Researcher: The target is a helix-turn-helix domain-containing protein from Actinomycetes, possibly just one domain of it: MPADDHRVITRLEALLDERGMTLAALADATGVTVVNLSVLKNNRAKAIRFSTLTAICDALACEPGDVLVLG

The starting binder is a nanobody, numbered sequentially along its chain: QVQLVESGGGSVQAGGSLRLSCAASGSTSRILIMGWFRQAPGKEREGVAALLVRVDQPYYANSVKGRFTVSLDNAKNTVYLQMNSLKPEDTALYYCAAQVSPSRTLLDPEEYSYWGQGTQVTVSA

A model of the two together, with the target as the first chain:
């Protein structure tokens, strides 16, 4: 398989919609830049730090499995 | 463990306002979501509003948007439900509830682990 080939996708956009929350509001709550969150939201990230994943889950009151799924 | 006590219920004429309070005590740092629910006689309990406590983000049922506001006083561990432009159909027993575990759903009563005793709101035509 190619390096970096994976089936992990995020459901971040859906979670934000369900919470009525903007990407900017999530950036403020997590301390992650809007740019980095946008990369994640659009499924362009190669990796996510566990600290970033934790911050997102705390802000959205969800679990890592709600954020990351296999496509 | 978390204890929740509602207050502020009462009777009011249509168009009036009431403010409900929910005082939380115990292991309140564990609370992720505070919710307001209501139940009219012969009906199922329904979600009214919720608050993502850590980010102070409210969420409302469509039937109350624009009329009800949820807010938090962290210093007092108290959540408020300001109810304006009240209608007879808002008549119900109102409950405060808390989720201490992550969940994708905000207004599903089955996801809430801790509940208050309820406070009655009655709106006369």
């Amino acid at each position: 398989m190619p390096a970096d080939d994976h089936r992990v996708i995020t459901r971040l956009e859906a979670l934000l919609d369900e919470r009525g929350m903007t990407l900017a509001a999530l950036a403020d709550a997590t301390g992650v830049t809007v740019v980095n969150l946008s990369v994640l939201k659009n499924n362009r990230a190669k990796a996510i730090r566990f600290s970033t994943l934790t911050a997102i889950c705390d802000a959205l009151a969800c679990e890592p499995g709600d954020v990351l799924v296999l496509g | 463990q978390v204890q929740l006590v509602e207050s502020g219920g009462g009777s009011v004429q249509a168009g009036g306002s009431l403010r409900l309070s929910c005082a939380a005590s115990g292991s309140t740092s564990r609370i992720l979501i505070m919710g307001w629910f209501r139940q009219a006689p012969g009906k199922e309990r329904e979600g009214v509003a919720a608050l993502l406590v850590r980010v102070d983000q409210p969420y409302y049922a469509n039937s109350v948007k624009g009329r009800f506001t949820v807010s938090l006083d962290n210093a007092k561990n108290t959540v408020y439900l300001q109810m304006n432009s009240l209608k007879p159909e808002d008549t119900a027993l109102y409950y405060c509830a808390a989720q201490v575990s992550p969940s994708r759903t905000l207004l599903d009563p089955e996801e809430y682990s801790y509940w208050g005793q309820g406070t009655q709101v009655t709106v006369s035509a």

Where do they meet?

Modeller: The site spans two stretches of the target, roughly Glu18 to Ala29 and Asp58 to Asp66. Binder CDR1 touches Ala61, CDR2 reaches from Arg19 and Met21 across to Asp58, and CDR3 lies along Glu18, Arg19 and Ala61 to Glu63. All structures and outcomes here are computed predictions, plausible but untested by experiment.

Researcher: The first step pairs L32G with S103T. Binder Leu32 grazes target Ala61, while Ser103 makes backbone hydrogen bonds with target Arg19 and Ala61. What happens?

Modeller: The pair is predicted to destabilize the complex, so the starting design remains the incumbent, the best so far. No reliable pose emerges. Glycine may loosen CDR1, but neither mutation can be blamed individually.

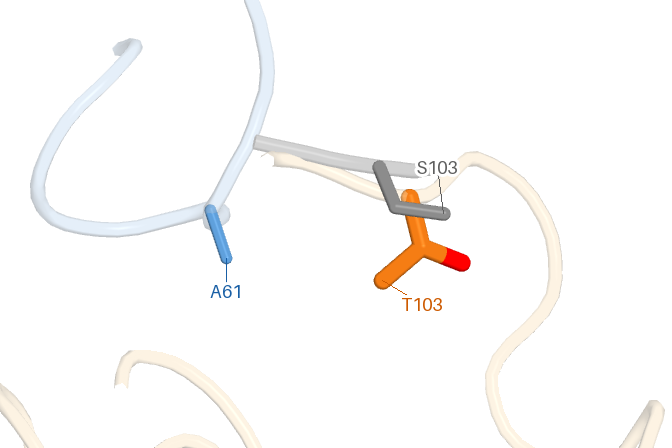
S103T near target Ala61, with the old side chain gray, the new one orange and target residues blue. The close-ups each come from a single predicted structure, whose polar contacts are dashed; the discussion ignores those that don't recur across predictions.

Researcher: What about L32R with V55T? Besides Leu32's light contact, this changes binder Val55, which rests against target Met21, Ala29 and Ala59.

Modeller: Together they are predicted to destabilize the complex, and the binder's placement becomes uncertain. Both bring polar groups to nonpolar contacts, which could be the cost.

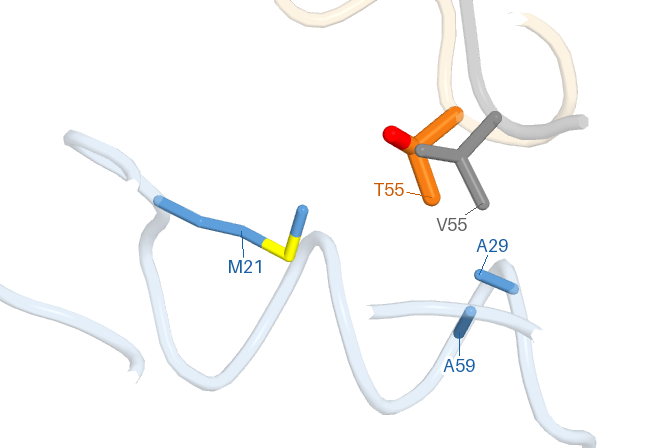
V55T with target Met21, Ala29 and Ala59.

Researcher: Next is R104K. Binder Arg104 forms a salt bridge with target Glu18, touches Leu15 and Asp66, sits near the like-charged Arg11, and hydrogen-bonds to Arg19 through its backbone.

Modeller: Predicted stability hardly moves, and the incumbent stays. Lysine keeps only the backbone bond. Perhaps losing the repulsion offsets the lost contacts, or the side chain simply contributes little.

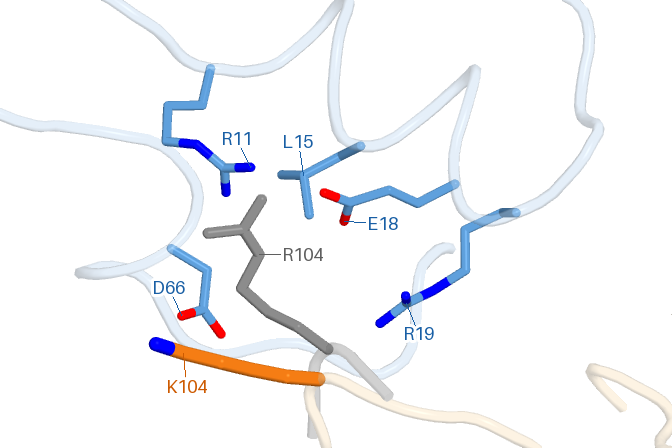
R104K among target Arg11, Leu15, Glu18, Arg19 and Asp66.

Researcher: And Y59F, where binder Tyr59 only brushes target Glu18 and Arg19?

Modeller: That is predicted to be neutral, so it isn't kept. Phenylalanine settles more closely against both residues, but apparently neither that packing nor the tyrosine hydroxyl is worth much.

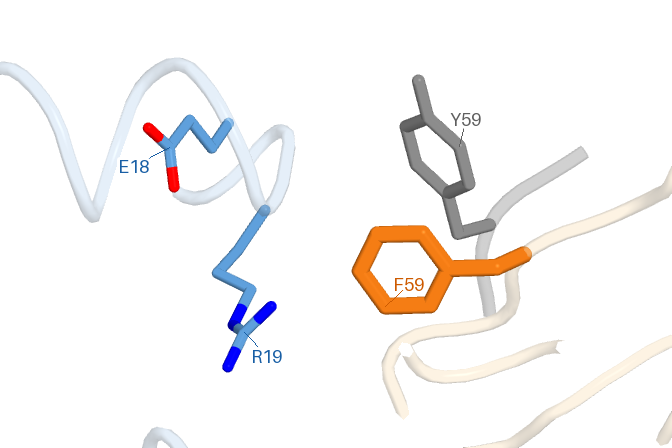
Y59F beside target Glu18 and Arg19.

Researcher: How does V55W fare? The binder's valine sits against target Met21, Ala29 and Ala59.

Modeller: Tryptophan is predicted to destabilize the complex, leaving no dependable pose. It is hydrophobic too, but probably too bulky for a patch that valine fits.

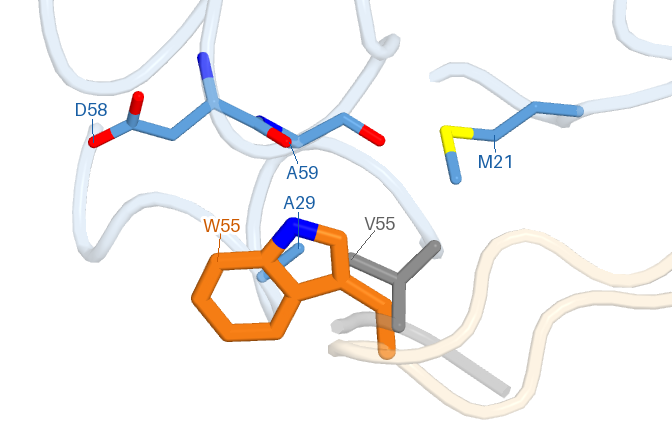
V55W with target Met21, Ala29, Asp58 and Ala59.

Researcher: Then P102N. Binder Pro102 lies against target Cys62 and Glu63.

Modeller: This is predicted to destabilize the complex, and no clear arrangement appears. Proline restricts the backbone, so it may hold CDR3 in shape for the neighbouring hydrogen bonds in a way asparagine cannot.

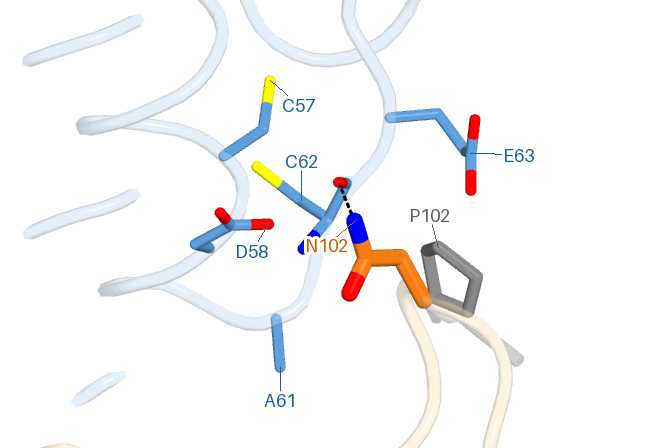
P102N near target Cys57, Asp58, Ala61, Cys62 and Glu63.

Researcher: Now P58T with L106Y. Binder Pro58 skims target Arg19, and Leu106 packs against that same arginine.

Modeller: The prediction is about level with the incumbent, which stays. Thr58 makes no lasting contact and Tyr106 only grazes Arg19. Binder Leu32 and Arg54 gain packing around target Asp58, Ala59 and Ala61, while hydrogen bonds to Arg19 and Gly20 disappear. The gains and losses may cancel.

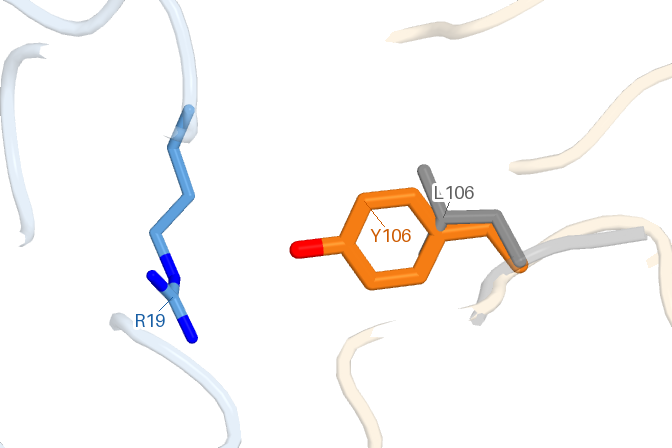
L106Y beside target Arg19, with the old binder laid onto the new pose.

Researcher: What of P58F with P102D? These binder prolines touch target Arg19, lightly, and Cys62 and Glu63, respectively.

Modeller: The combination is predicted to destabilize the complex, with no trustworthy pose. Aspartate would put a negative charge near target Glu63, though Phe58 could contribute too.

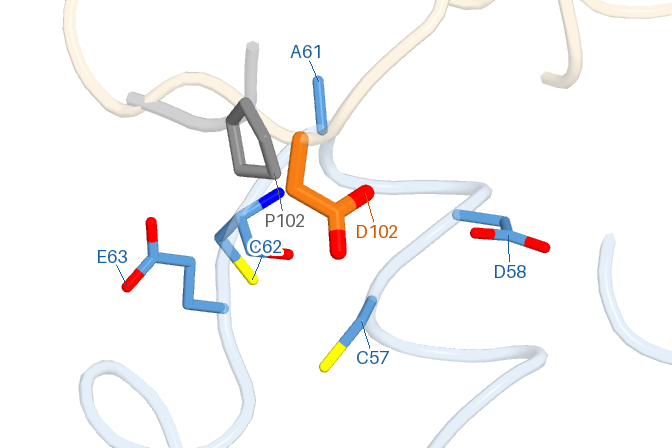
P102D with target Cys57, Asp58, Ala61, Cys62 and Glu63.

Researcher: And P58E with P102M, replacing the same prolines at the same contacts?

Modeller: These too are predicted to destabilize the complex, and the pose is unresolved. Polar, acidic and hydrophobic replacements for binder Pro102 have all accompanied losses, suggesting that its ring matters, although only asparagine is tested alone.

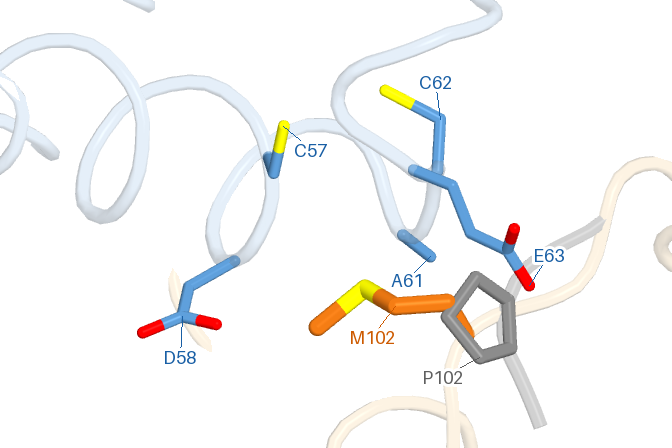
P102M with target Cys57, Asp58, Ala61, Cys62 and Glu63.

Researcher: The next step combines Y59T and L106D. Binder Tyr59 brushes target Glu18 and Arg19, and Leu106 leans on Arg19.

Modeller: Predicted stability is essentially unchanged, so neither is kept. Asp106 forms a salt bridge with Arg19, while Thr59 makes no steady contact. Binder Leu32 and Arg54 gain packing, but Arg104 loses its backbone bond to Arg19. A new salt bridge need not pay, since both charges must shed water to pair.

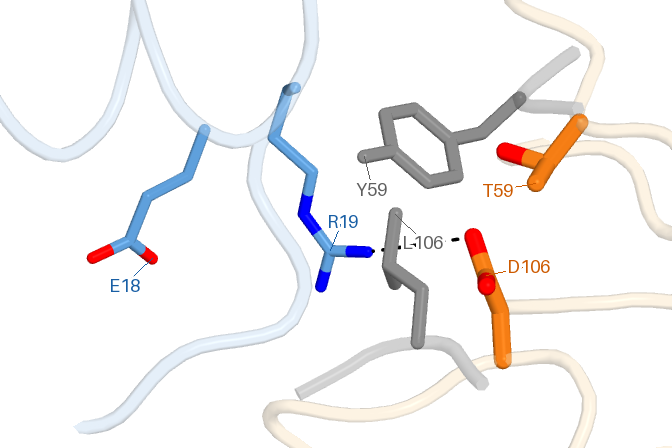
L106D and Y59T beside target Glu18 and Arg19.

Researcher: What does Y59K do to that light contact between the binder's tyrosine and target Glu18 and Arg19?

Modeller: Lysine is predicted to stabilize the complex, and this becomes the incumbent. Lys59 packs against Glu18 and hydrogen-bonds to its backbone, as does the backbone of binder Leu106, although Val55 loses touch with target Met21. Glu18 lies near a helix end, where exposed carbonyl oxygens welcome a positive donor, which may explain the gain.

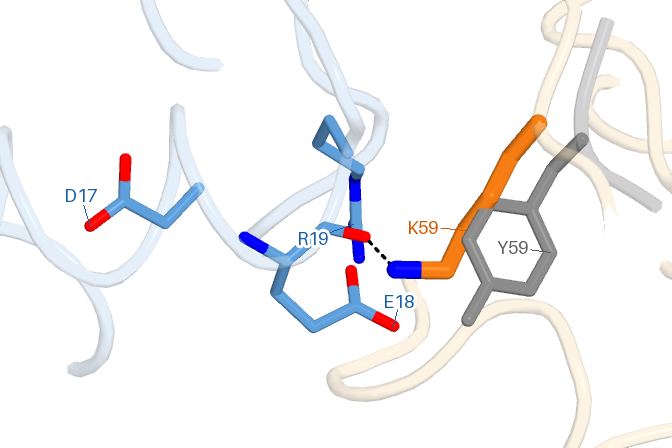
Y59K with target Asp17, Glu18 and Arg19.

Researcher: On that design come I33L and S103V. Binder Ile33 touches target Ala61, and Ser103 has its backbone bonds to Arg19 and Ala61.

Modeller: The two are predicted to stabilize the complex, and both carry forward. Leu33 and Val103 preserve those contacts, and binder Pro102 now reaches Ala61 as well. A snugger nonpolar fit around that alanine is plausible, but the credit can't be divided.

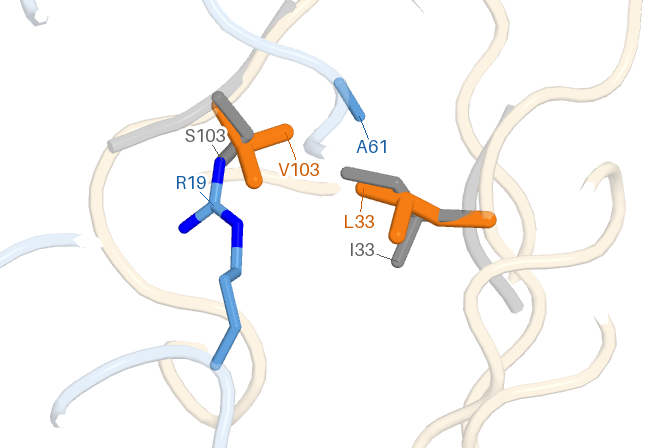
S103V and I33L with target Arg19 and Ala61.

Researcher: Next, R54S with K59W. In the incumbent, binder Arg54 just grazes target Asp58. Lys59 packs on Glu18 and Arg19, with both a salt bridge to Glu18 and a bond to its backbone.

Modeller: They are predicted to destabilize the complex severely, and no credible pose remains. Two positive charges vanish opposite acidic residues, and tryptophan cannot reproduce lysine's interactions. Either mutation may be responsible.

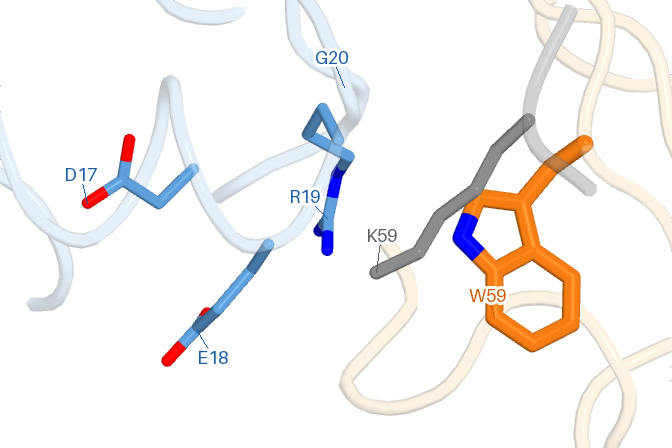
K59W with target Asp17, Glu18, Arg19 and Gly20.

Researcher: And K59Y alone, exchanging the binder lysine that engages target Glu18 and Arg19 for the original tyrosine?

Modeller: The reversal is predicted to destabilize the complex. Tyr59 touches only Arg19, and binder Leu106 loses its bond to Glu18. Binder Arg54 regains a salt bridge with target Asp58, without making up the difference. This supports lysine's role at Glu18.

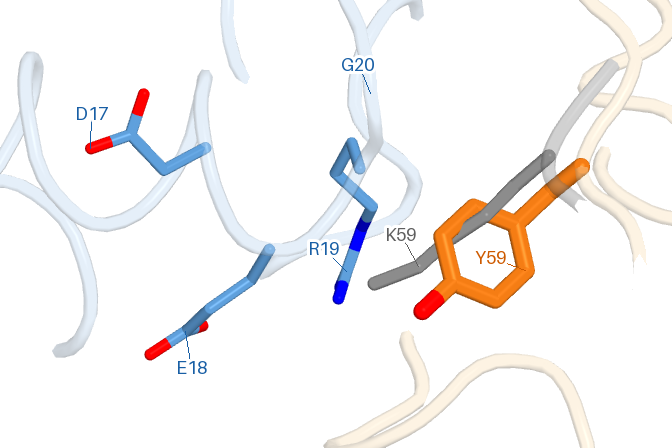
K59Y with target Asp17, Glu18, Arg19 and Gly20.

Researcher: How about L32I with L33T? Both binder leucines now rest on target Ala61.

Modeller: This step is predicted to destabilize the complex. Ile32 holds its contact, but Thr33 scarcely reaches Ala61, and binder Val103 loses its backbone bond there, though Arg54 again pairs with target Asp58. Poorer coverage of the alanine may unsettle the adjacent CDR3.

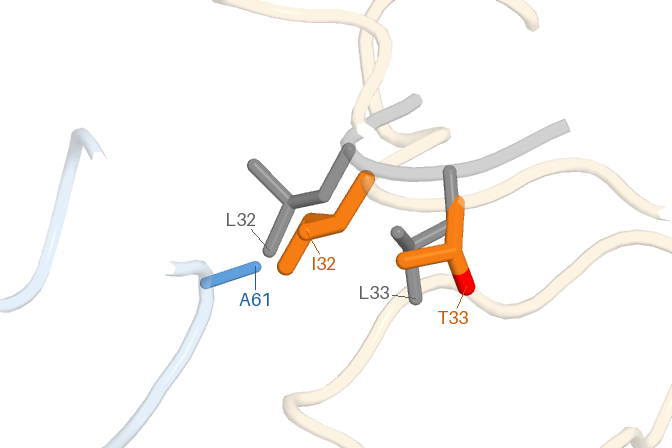
L32I and L33T beside target Ala61.

Researcher: Then L52F, where binder Leu52 packs against target Arg19.

Modeller: Phenylalanine is predicted to destabilize the complex sharply. It touches more of the target, namely Arg19, Met21, Leu60 and Ala61, yet binder Lys59 loses all its interactions with Glu18. The ring probably acts as a wedge, and added contacts at target Asp58 don't compensate.

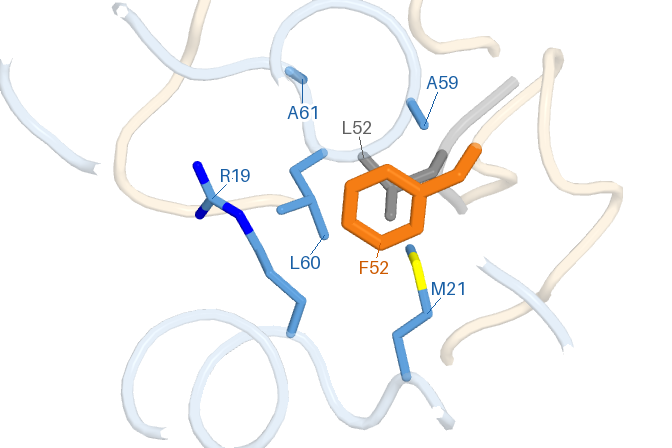
L52F among target Arg19, Met21, Ala59, Leu60 and Ala61.

Researcher: What about L52S with L106I? Both binder leucines touch target Arg19, and Leu106 also bonds to Glu18 through its backbone.

Modeller: These are predicted to stabilize the complex, giving a new incumbent. Ser52 hydrogen-bonds to the backbone of target Ala59, and Ile106 retains the leucine's contacts. Binder Arg54 packs on Asp58 and Ala59, and Val55 returns to Met21, while Lys59 gives up its salt bridge. A smaller residue at 52 may let CDR2 sit closer, though its effect isn't isolated.

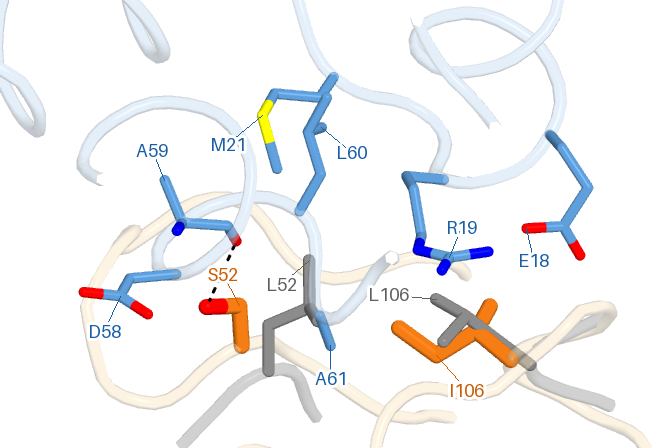
L52S and L106I with target Glu18, Arg19, Met21, Asp58, Ala59, Leu60 and Ala61.

Researcher: And V103K? Binder Val103 makes the backbone bonds to target Arg19 and Ala61.

Modeller: It is predicted to destabilize the complex, so valine stays. Both bonds survive, and binder Lys59 and Arg104 pick up contacts, but Leu32, Arg54 and Val55 lose packing on target Ala61, Ala59 and Ala25, respectively. A long, positive side chain near Arg19 may shift the binder.

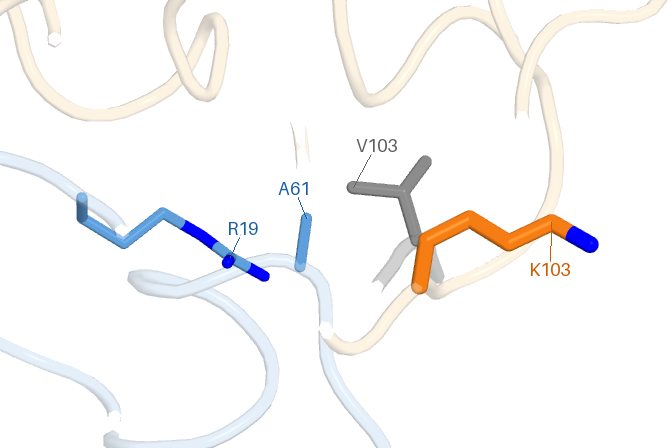
V103K with target Arg19 and Ala61.

Researcher: Which design is best overall?

Modeller: The one carrying I33L, L52S, Y59K, S103V and L106I. It is predicted to form a far more stable complex than the starting design, with moderate confidence in its interface. Its sequence is: QVQLVESGGGSVQAGGSLRLSCAASGSTSRILLMGWFRQAPGKEREGVAALSVRVDQPKYANSVKGRFTVSLDNAKNTVYLQMNSLKPEDTALYYCAAQVSPVRTILDPEEYSYWGQGTQVTVSA

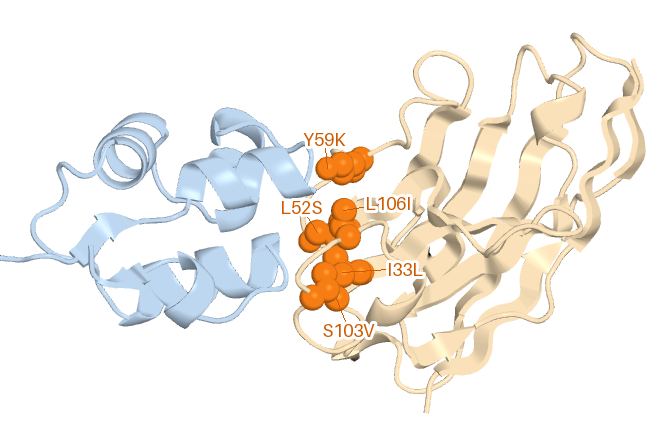
The final complex, with the target pale blue, the binder pale orange and side chains that differ from the start as orange spheres.

Researcher: So what does this target want from a binder?

Modeller: The predictions favor hydrogen bonds to the target's backbone, surrounded by compact nonpolar packing. Binder Lys59, the clearest single gain, bonds to the backbone of target Glu18. The binder backbone at 103, 104 and 106 holds target Glu18, Arg19 and Ala61, while Ser52 reaches Ala59 and Gln57 reaches Thr22. For packing, they favor leucines at binder 32 and 33 over target Ala61, proline at 102, valine at 103, isoleucine at 106, and valine at 55 against target Met21 and the nearby alanines.

They disfavor large rings at binder 52 or 55, replacing Pro102, and lysine at 103, and they hint against polar residues at 32, 33 and 55. Extra contacts or salt bridges bring no dependable predicted benefit, especially when the backbone bonds around target Glu18 and Ala61 are lost in exchange.